The target was a bacterial YaeQ family protein.

Target sequence: MALTATIYHLQVNLSDVDRGVYETFDLRLARHPSESMRYLLTRTIAYCLSYEEGITFSKEGLCSTEEPPVVIRDPTGLLLAWIDIGSPSAERLHKAAKAARRVALFTHAPLALLQREASSRVIHKVEAIEVWRIEPSFLDAVEAKVDRNTKLDLLRDDEQLYITVGDNVVTGTISRCSLVEK

Starting minibinder sequence: MSEKNASVKVTLPNGEVVEVRASDLPGVDMDKDSIVAFPFRYKGIDYIAILRVENGKLKPLAVFETSDLPERVIEKLKKQLIDTGPIEYPQ

Predicted structure:
Amino acid sequence: MALTATIYHLQVNLSDVDRGVYETFDLRLARHPSESMRYLLTRTIAYCLSYEEGITFSKEGLCSTEEPPVVIRDPTGLLLAWIDIGSPSAERLHKAAKAARRVALFTHAPLALLQREASSRVIHKVEAIEVWRIEPSFLDAVEAKVDRNTKLDLLRDDEQLYITVGDNVVTGTISRCSLVEK
Amino acid sequence: MSEKNASVKVTLPNGEVVEVRASDLPGVDMDKDSIVAFPFRYKGIDYIAILRVENGKLKPLAVFETSDLPERVIEKLKKQLIDTGPIEYPQ
Repeated sequence: MALTATIYHLQVNLSDVDRGVYETFDLRLARHPSESMRYLLTRTIAYCLSYEEGITFSKEGLCSTEEPPVVIRDPTGLLLAWIDIGSPSAERLHKAAKAARRVALFTHAPLALLQREASSRVIHKVEAIEVWRIEPSFLDAVEAKVDRNTKLDLLRDDEQLYITVGDNVVTGTISRCSLVEK
Repeated sequence: MSEKNASVKVTLPNGEVVEVRASDLPGVDMDKDSIVAFPFRYKGIDYIAILRVENGKLKPLAVFETSDLPERVIEKLKKQLIDTGPIEYPQ
């Protein structure tokens, strides 16, 4: 294989005011050739905002139809949370909901697109799937400040995200959404 | 295991370094693990640091310039964490 992933070394200081989680992470993320920076930053945010013991990134990443990009397992290997990113198919969400105790989706895709996909077939416990949407413009603004070796602070309060890189502060929103159109 | 002389170097968003001592944190029990909200002023700029107290030592978790955060977020941090009150560092 001549194509290889680009490694991003992200040192993240998390201040999650909603959950009272204050942690530091030293993340080494393989960015696959087909992976956008929006996707990479979204799964970074998902990891941080879902942090608890047992959380990991899938080593197979975008190449696996059988594994979440971000996962929480207990010490016995039980799949506690399937944390998906982007625009997963209805079939994938159905599979995730049957496999894990909890399913979350962190996305930068248009909500209407996600809802159309989710309505294309029955999804197990679709109303229980947590959906968090991050505006693409926020991710693009963060991308402009991030390189392969970046230290960043992430603060979450309610629906607001604050990302600091050096003396640059980028502010955006994260919104709770539903896959079921009301 | 308490260290009254415990200190940590805190790097500000602009890259400057401030040394924070346990003596700068009145009301904080260095023998008990905790997370502290530490407002301070340095060279005329107001900051808030989030510090971990663990095993008698200080560790910085984050530093924000307070003007970059809404007042309500500052208030939530102070309510959720141990609020030490402000201190002004000399030049």

Every structure and outcome below was computed, and nothing was measured in a lab.

The first trial made the binder change Leu77Phe, which was predicted to diminish binding. Leu77, on the binder's helix, had rested against the target's Tyr22. The larger ring kept that contact and also reached target Val17 and Leu155, but binder Phe64 lost touch with target Asp153, and binder Leu69 with target Tyr162. The extra bulk may have disturbed the fit elsewhere. The starting design remained the current lead.

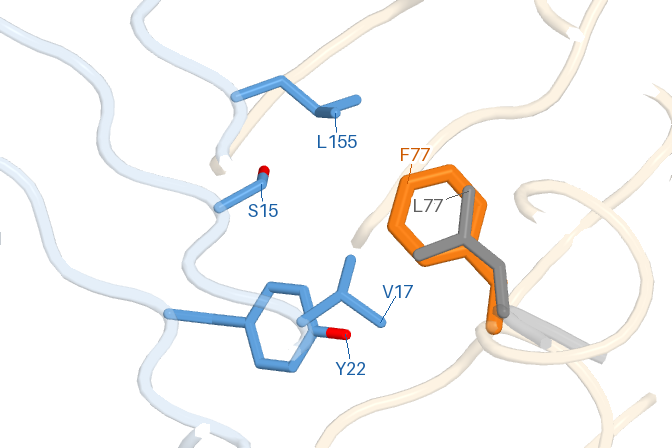
Leu77Phe, with the old side chain in gray, the new one in orange, and target Ser15, Val17, Tyr22 and Leu155 in blue. In every panel, a dashed line is a polar contact in that particular model; the text goes by what most predictions agree on, which may be fewer bonds.

Trial 2 combined Ile35Trp, Leu69Trp and Gln80Val, and came out behind in the prediction. Both tryptophans kept their predecessors' partners. On the helix, Gln80 had hydrogen-bonded to the target's Tyr22 and Val17 backbone, which valine's side chain cannot do. Binder Arg52 also lost its polar contacts, although some new packing appeared elsewhere. The missing hydrogen bonds were a plausible cause, but no change was tested alone.

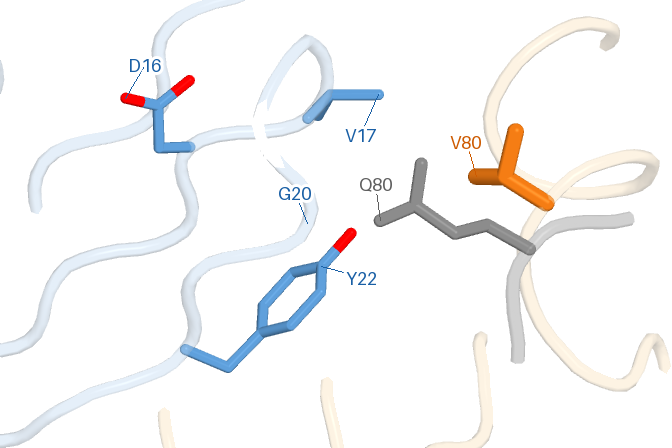
Gln80Val beside target Asp16, Val17, Gly20 and Tyr22.

Leu69Phe and Leu81Phe, both in binder loops, were paired in trial 3 and were disfavored by the calculation. Leu69 had touched target Leu155 and Tyr162, whereas Phe69 touched only Tyr162. Phe81 still lay against target Tyr22, while binder Phe64 again came away from target Asp153.

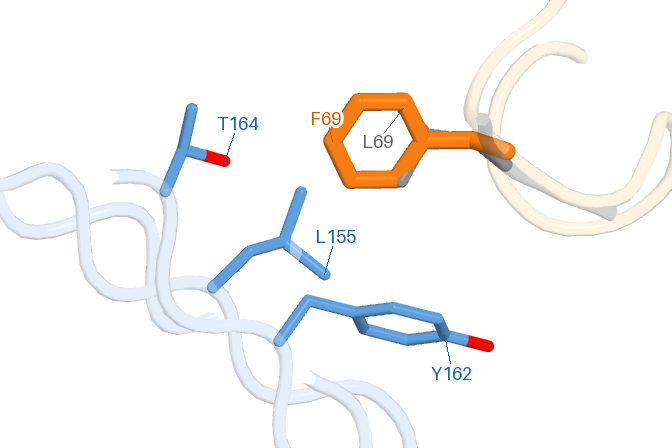
Leu69Phe with target Leu155, Tyr162 and Thr164.

Trial 4 took Leu81Phe alone, which was expected to reduce affinity sharply. Leu81 had sat against target Tyr22, and with phenylalanine there the binder could no longer be placed reliably. A rigid ring may fit this spot less well than leucine. The contacts did not explain why the penalty had been milder alongside Leu69Phe.

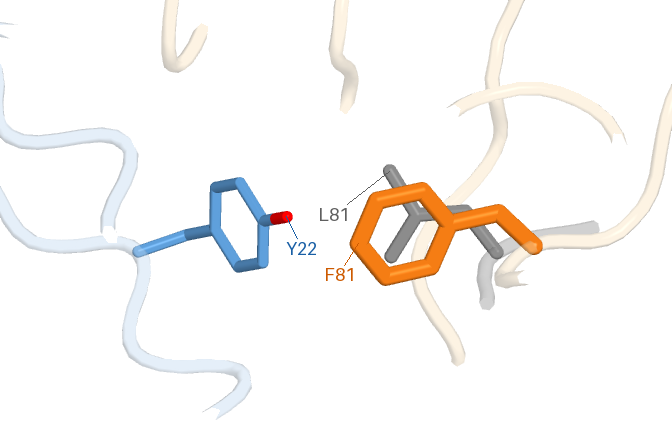
Leu81Phe next to target Tyr22.

In trial 5, Ala62Ser was predicted to boost binding. Alanine at this strand position had only grazed target Ser15 and Asp153, and serine grazed those and Asn13. A small hydroxyl group could suit such polar surroundings, though no firm new contact accounted for the gain. This variant became the current lead.

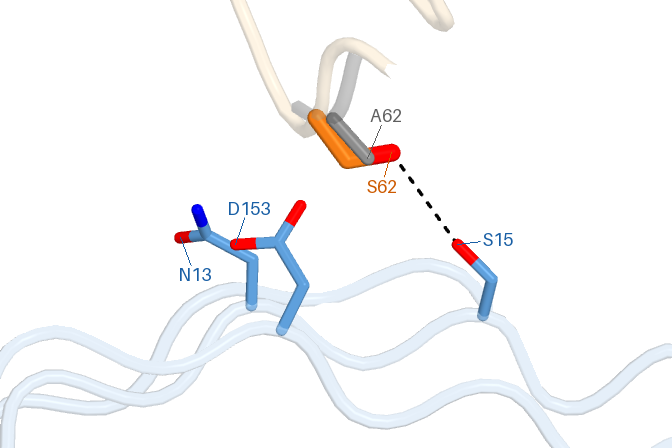
Ala62Ser near target Asn13, Ser15 and Asp153.

Arg72Val with Leu81Trp, in trial 6, came out far behind in the prediction. In the current lead, Arg72 on the helix formed a salt bridge with target Asp157, and Leu81 met target Tyr22. The variant gave no trustworthy bound arrangement to inspect. Removing the charge, putting another large ring at position 81, or both could have been responsible.

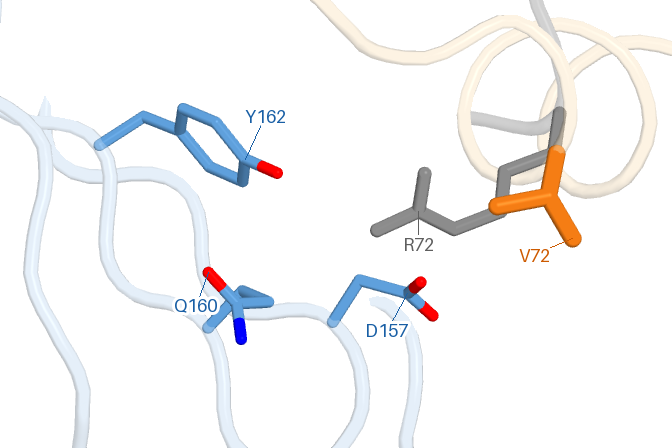
Arg72Val with target Asp157, Gln160 and Tyr162.

Trial 7 made Arg72Thr and Leu81Asp, and the calculation strongly disfavored the pair. Neither new residue kept a stable hold on the target. In addition, binder Leu77 left target Tyr22, and binder Gln80 lost its hydrogen bond to the target's Val17 backbone. Threonine cannot form a salt bridge, and a charged aspartate was probably a poor match for the hydrophobic cluster around Tyr22.

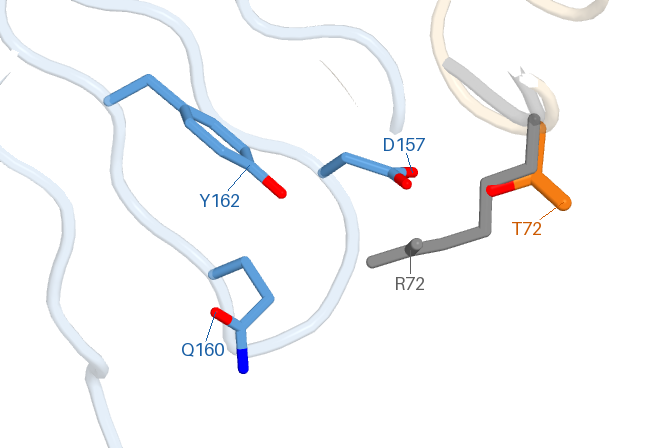
Arg72Thr with target Asp157, Gln160 and Tyr162.

Val63Asn and Gln80Tyr followed in trial 8 and were predicted to diminish binding greatly. Val63, on a strand, had only brushed target Asp153, while Gln80 had hydrogen-bonded to target Val17 and Tyr22. The variant's placement was too uncertain to read new contacts from. Trading the glutamine amide for a bulky ring seemed the likelier cause, although asparagine is also less suited to strands than valine.

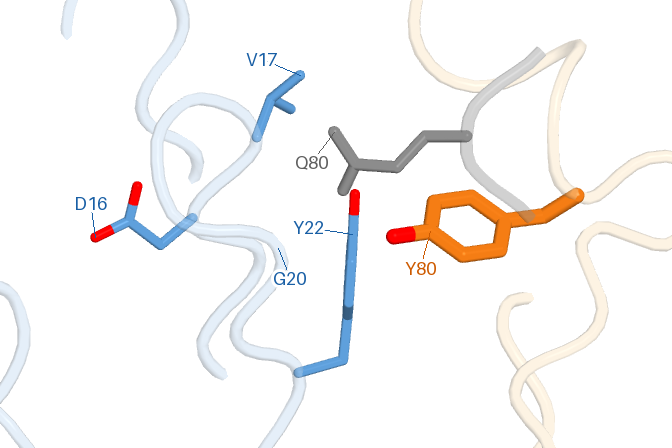
Gln80Tyr, overlaid on the earlier design's pose, with target Asp16, Val17, Gly20 and Tyr22.

Trial 9 made the single change Phe64Met, which was expected to reduce affinity substantially. From its strand, Phe64 had spanned target Asp153 and Leu155, but methionine reached only Leu155. Hydrophobicity alone was apparently not enough here, and the broad, flat ring seemed to matter.

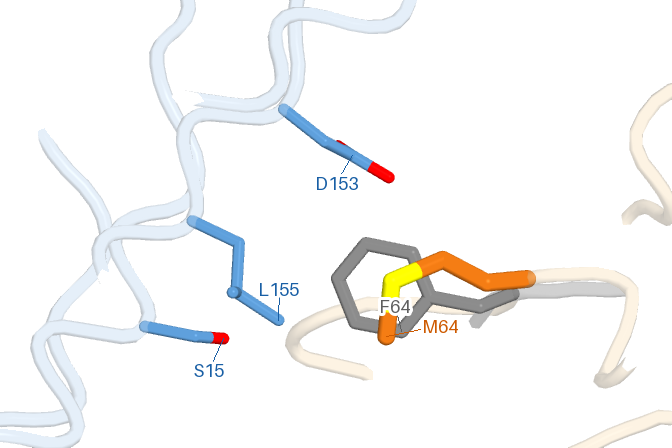
Phe64Met beside target Ser15, Asp153 and Leu155.

Arg52Tyr, in trial 10, left predicted binding about the same. Arg52, another strand residue, had hydrogen-bonded to the target's Tyr22 backbone and formed a salt bridge with its Glu23. Tyrosine hydrogen-bonded to the backbone of both, and binder Leu61 gained packing against target Asn13. These gains may have offset the lost charge pair. The current lead kept Arg52.

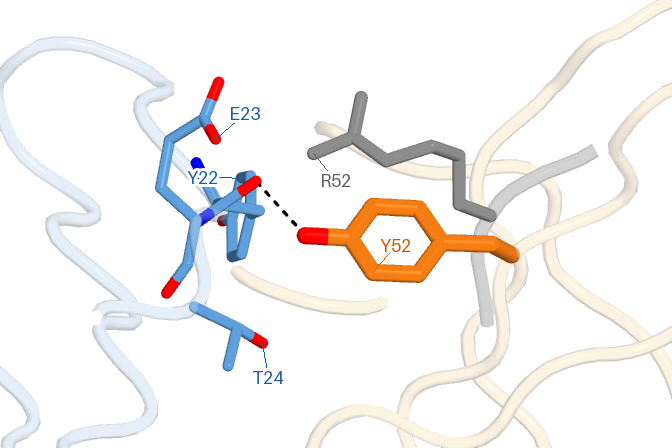
Arg52Tyr along target Tyr22, Glu23 and Thr24.

Trial 11 brought together Glu65Lys and Asp68His, and came out far ahead in the prediction. Glu65 had lacked a consistent partner, whereas lysine at this strand position formed a salt bridge with target Asp167. In the nearby loop, His68 kept the old contact with target Val169 and added one with Asp167. Removing two negative charges near an acidic target loop and supplying a positive one probably helped, though the shares could not be separated. Both changes joined Ser62 in the current lead.

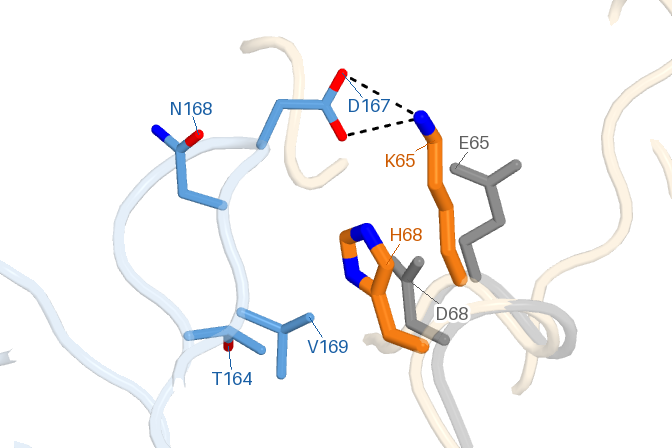
Glu65Lys and Asp68His with target Thr164, Asp167, Asn168 and Val169.

Phe64Glu, Lys65His and Lys76Arg made up trial 12, which was heavily disfavored by the calculation. Glu64 hydrogen-bonded to target Thr164, but gave up the ring's packing and put a negative charge near target Asp153. His65 made a hydrogen bond to target Asp167 in place of the salt bridge. Binder Ser62 also lost a hydrogen bond to target Ser15 that the current lead had by then acquired. On the helix, Arg76 kept lysine's contacts with target Val17 and Asp157 and added a salt bridge to Asp18, apparently too little to compensate.

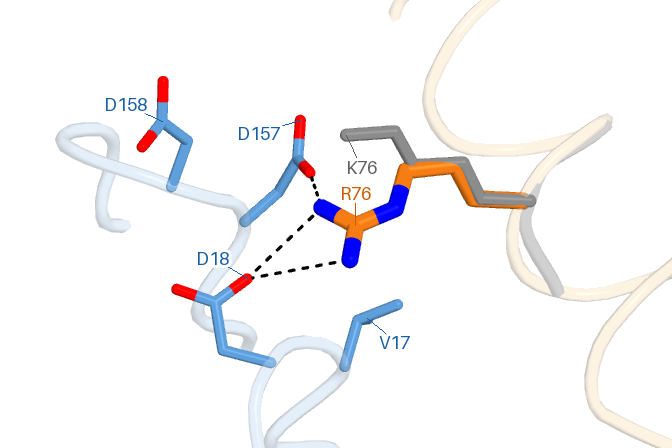
Lys76Arg with target Val17, Asp18, Asp157 and Asp158.

Trial 13 tested Asn14Asp, Ala22Ser and Phe64Tyr, and finished roughly level in the prediction. The first two changes lay in binder loops with little or no target contact. Tyr64 preserved the packing against target Asp153 and Leu155 and hydrogen-bonded to Ser15, consistent with an aromatic ring being what this position needed. None of the three was carried forward.

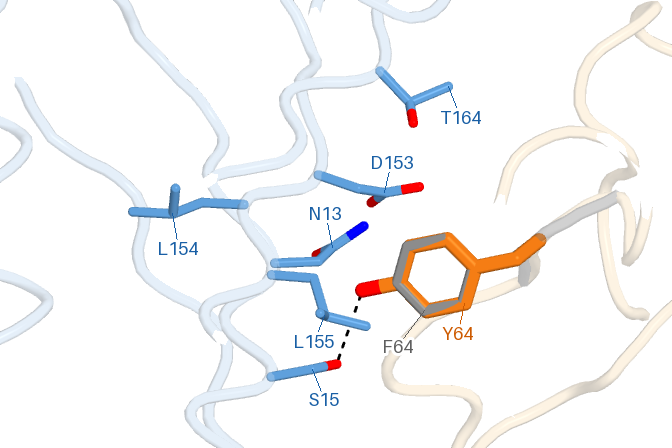
Phe64Tyr among target residues including Ser15, Asp153 and Leu155.

In trial 14, Arg52Lys, Ser62Pro and Leu81Ile were predicted to diminish binding markedly. Lys52 kept the salt bridge to target Glu23 but not the hydrogen bond to the Tyr22 backbone. Pro62 rested against target Asn13 and Asp153 without serine's hydrogen bonds to Ser15 and Asp153. Its neighbor Leu61 lost a backbone hydrogen bond to target Asn13, perhaps because proline distorted the strand. Binder Ile81, Ile50 and Gln80 no longer packed against target Tyr22. Any of the three changes could have contributed.

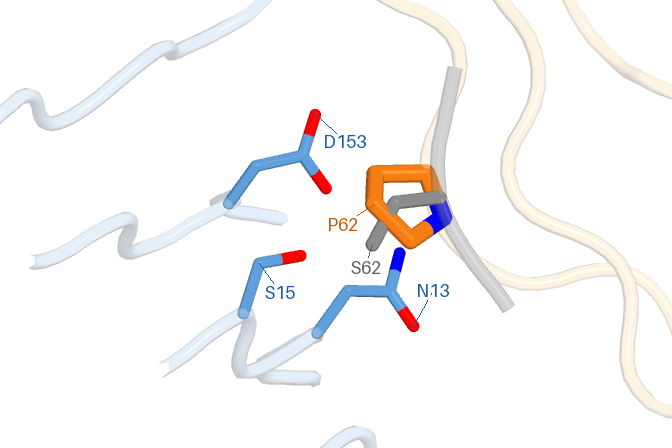
Ser62Pro near target Asn13, Ser15 and Asp153.

Trial 15 combined Pro13Arg, Phe38His and Ile87Lys, which together were expected to enhance affinity. Binder Pro13, in a loop, had only skimmed target Gly166 and Asp167. Arginine formed a salt bridge with target Asp153, lay against Thr164, Gly166 and Asp167, and hydrogen-bonded to the Gly166 backbone. Binder Ser62, meanwhile, lost its bond to target Ser15. Strand positions 38 and 87 had no lasting target contact before or after, so Arg13 was the likeliest contributor, though it was not tested alone. All three entered the current lead.

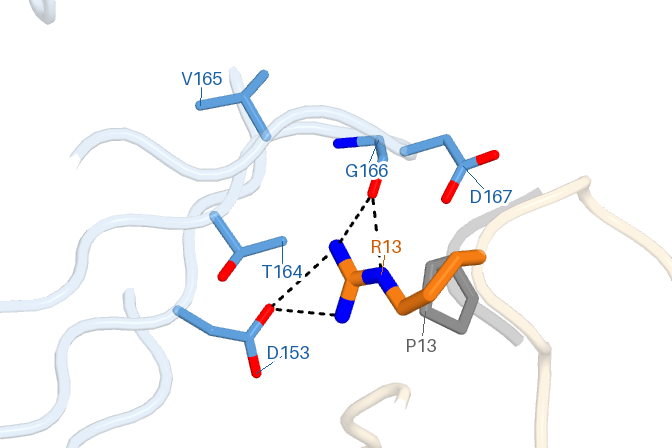
Pro13Arg with target Asp153, Thr164, Val165, Gly166 and Asp167.

The best design overall carried Pro13Arg, Phe38His, Ala62Ser, Glu65Lys, Asp68His and Ile87Lys. It came out far ahead of the start in the prediction, with a confidently modelled interface.

Final sequence: MSEKNASVKVTLRNGEVVEVRASDLPGVDMDKDSIVAHPFRYKGIDYIAILRVENGKLKPLSVFKTSHLPERVIEKLKKQLIDTGPKEYPQ

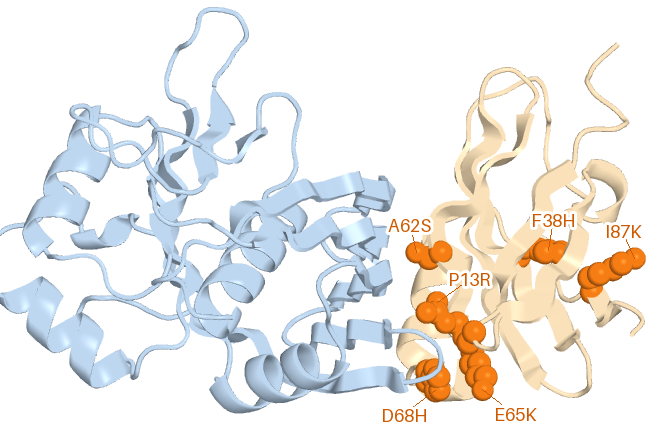
The final complex, with the target in pale blue, the binder in pale orange, and side chains that differ from the start as orange spheres.

Taken together, the predictions favored a binder that surrounded the target's Tyr22 with aliphatic side chains, here Ile35, Ile50, Leu61, Leu77 and Leu81. Hydrogen bonds around this cluster came from binder Gln80, from arginine or tyrosine at 52, and from the Leu61 backbone. The patch around target Leu155 and Tyr162 was covered by binder Leu69, Pro70, Val73 and an aromatic ring at 64, with a small polar serine preferred at 62.

The predictions also favored positive charges facing the target's aspartates: binder Arg13 at Asp153, Arg72 and Lys76 at Asp157, and Lys65, accompanied by His68, at Asp167. The clearest things to avoid were phenylalanine at binder position 77 or 81 and loss of the ring at 64. With less certainty, since those changes came in combinations, the calculations also argued against acidic residues at 64, 65, 68 or 81, proline at 62, and replacing Gln80.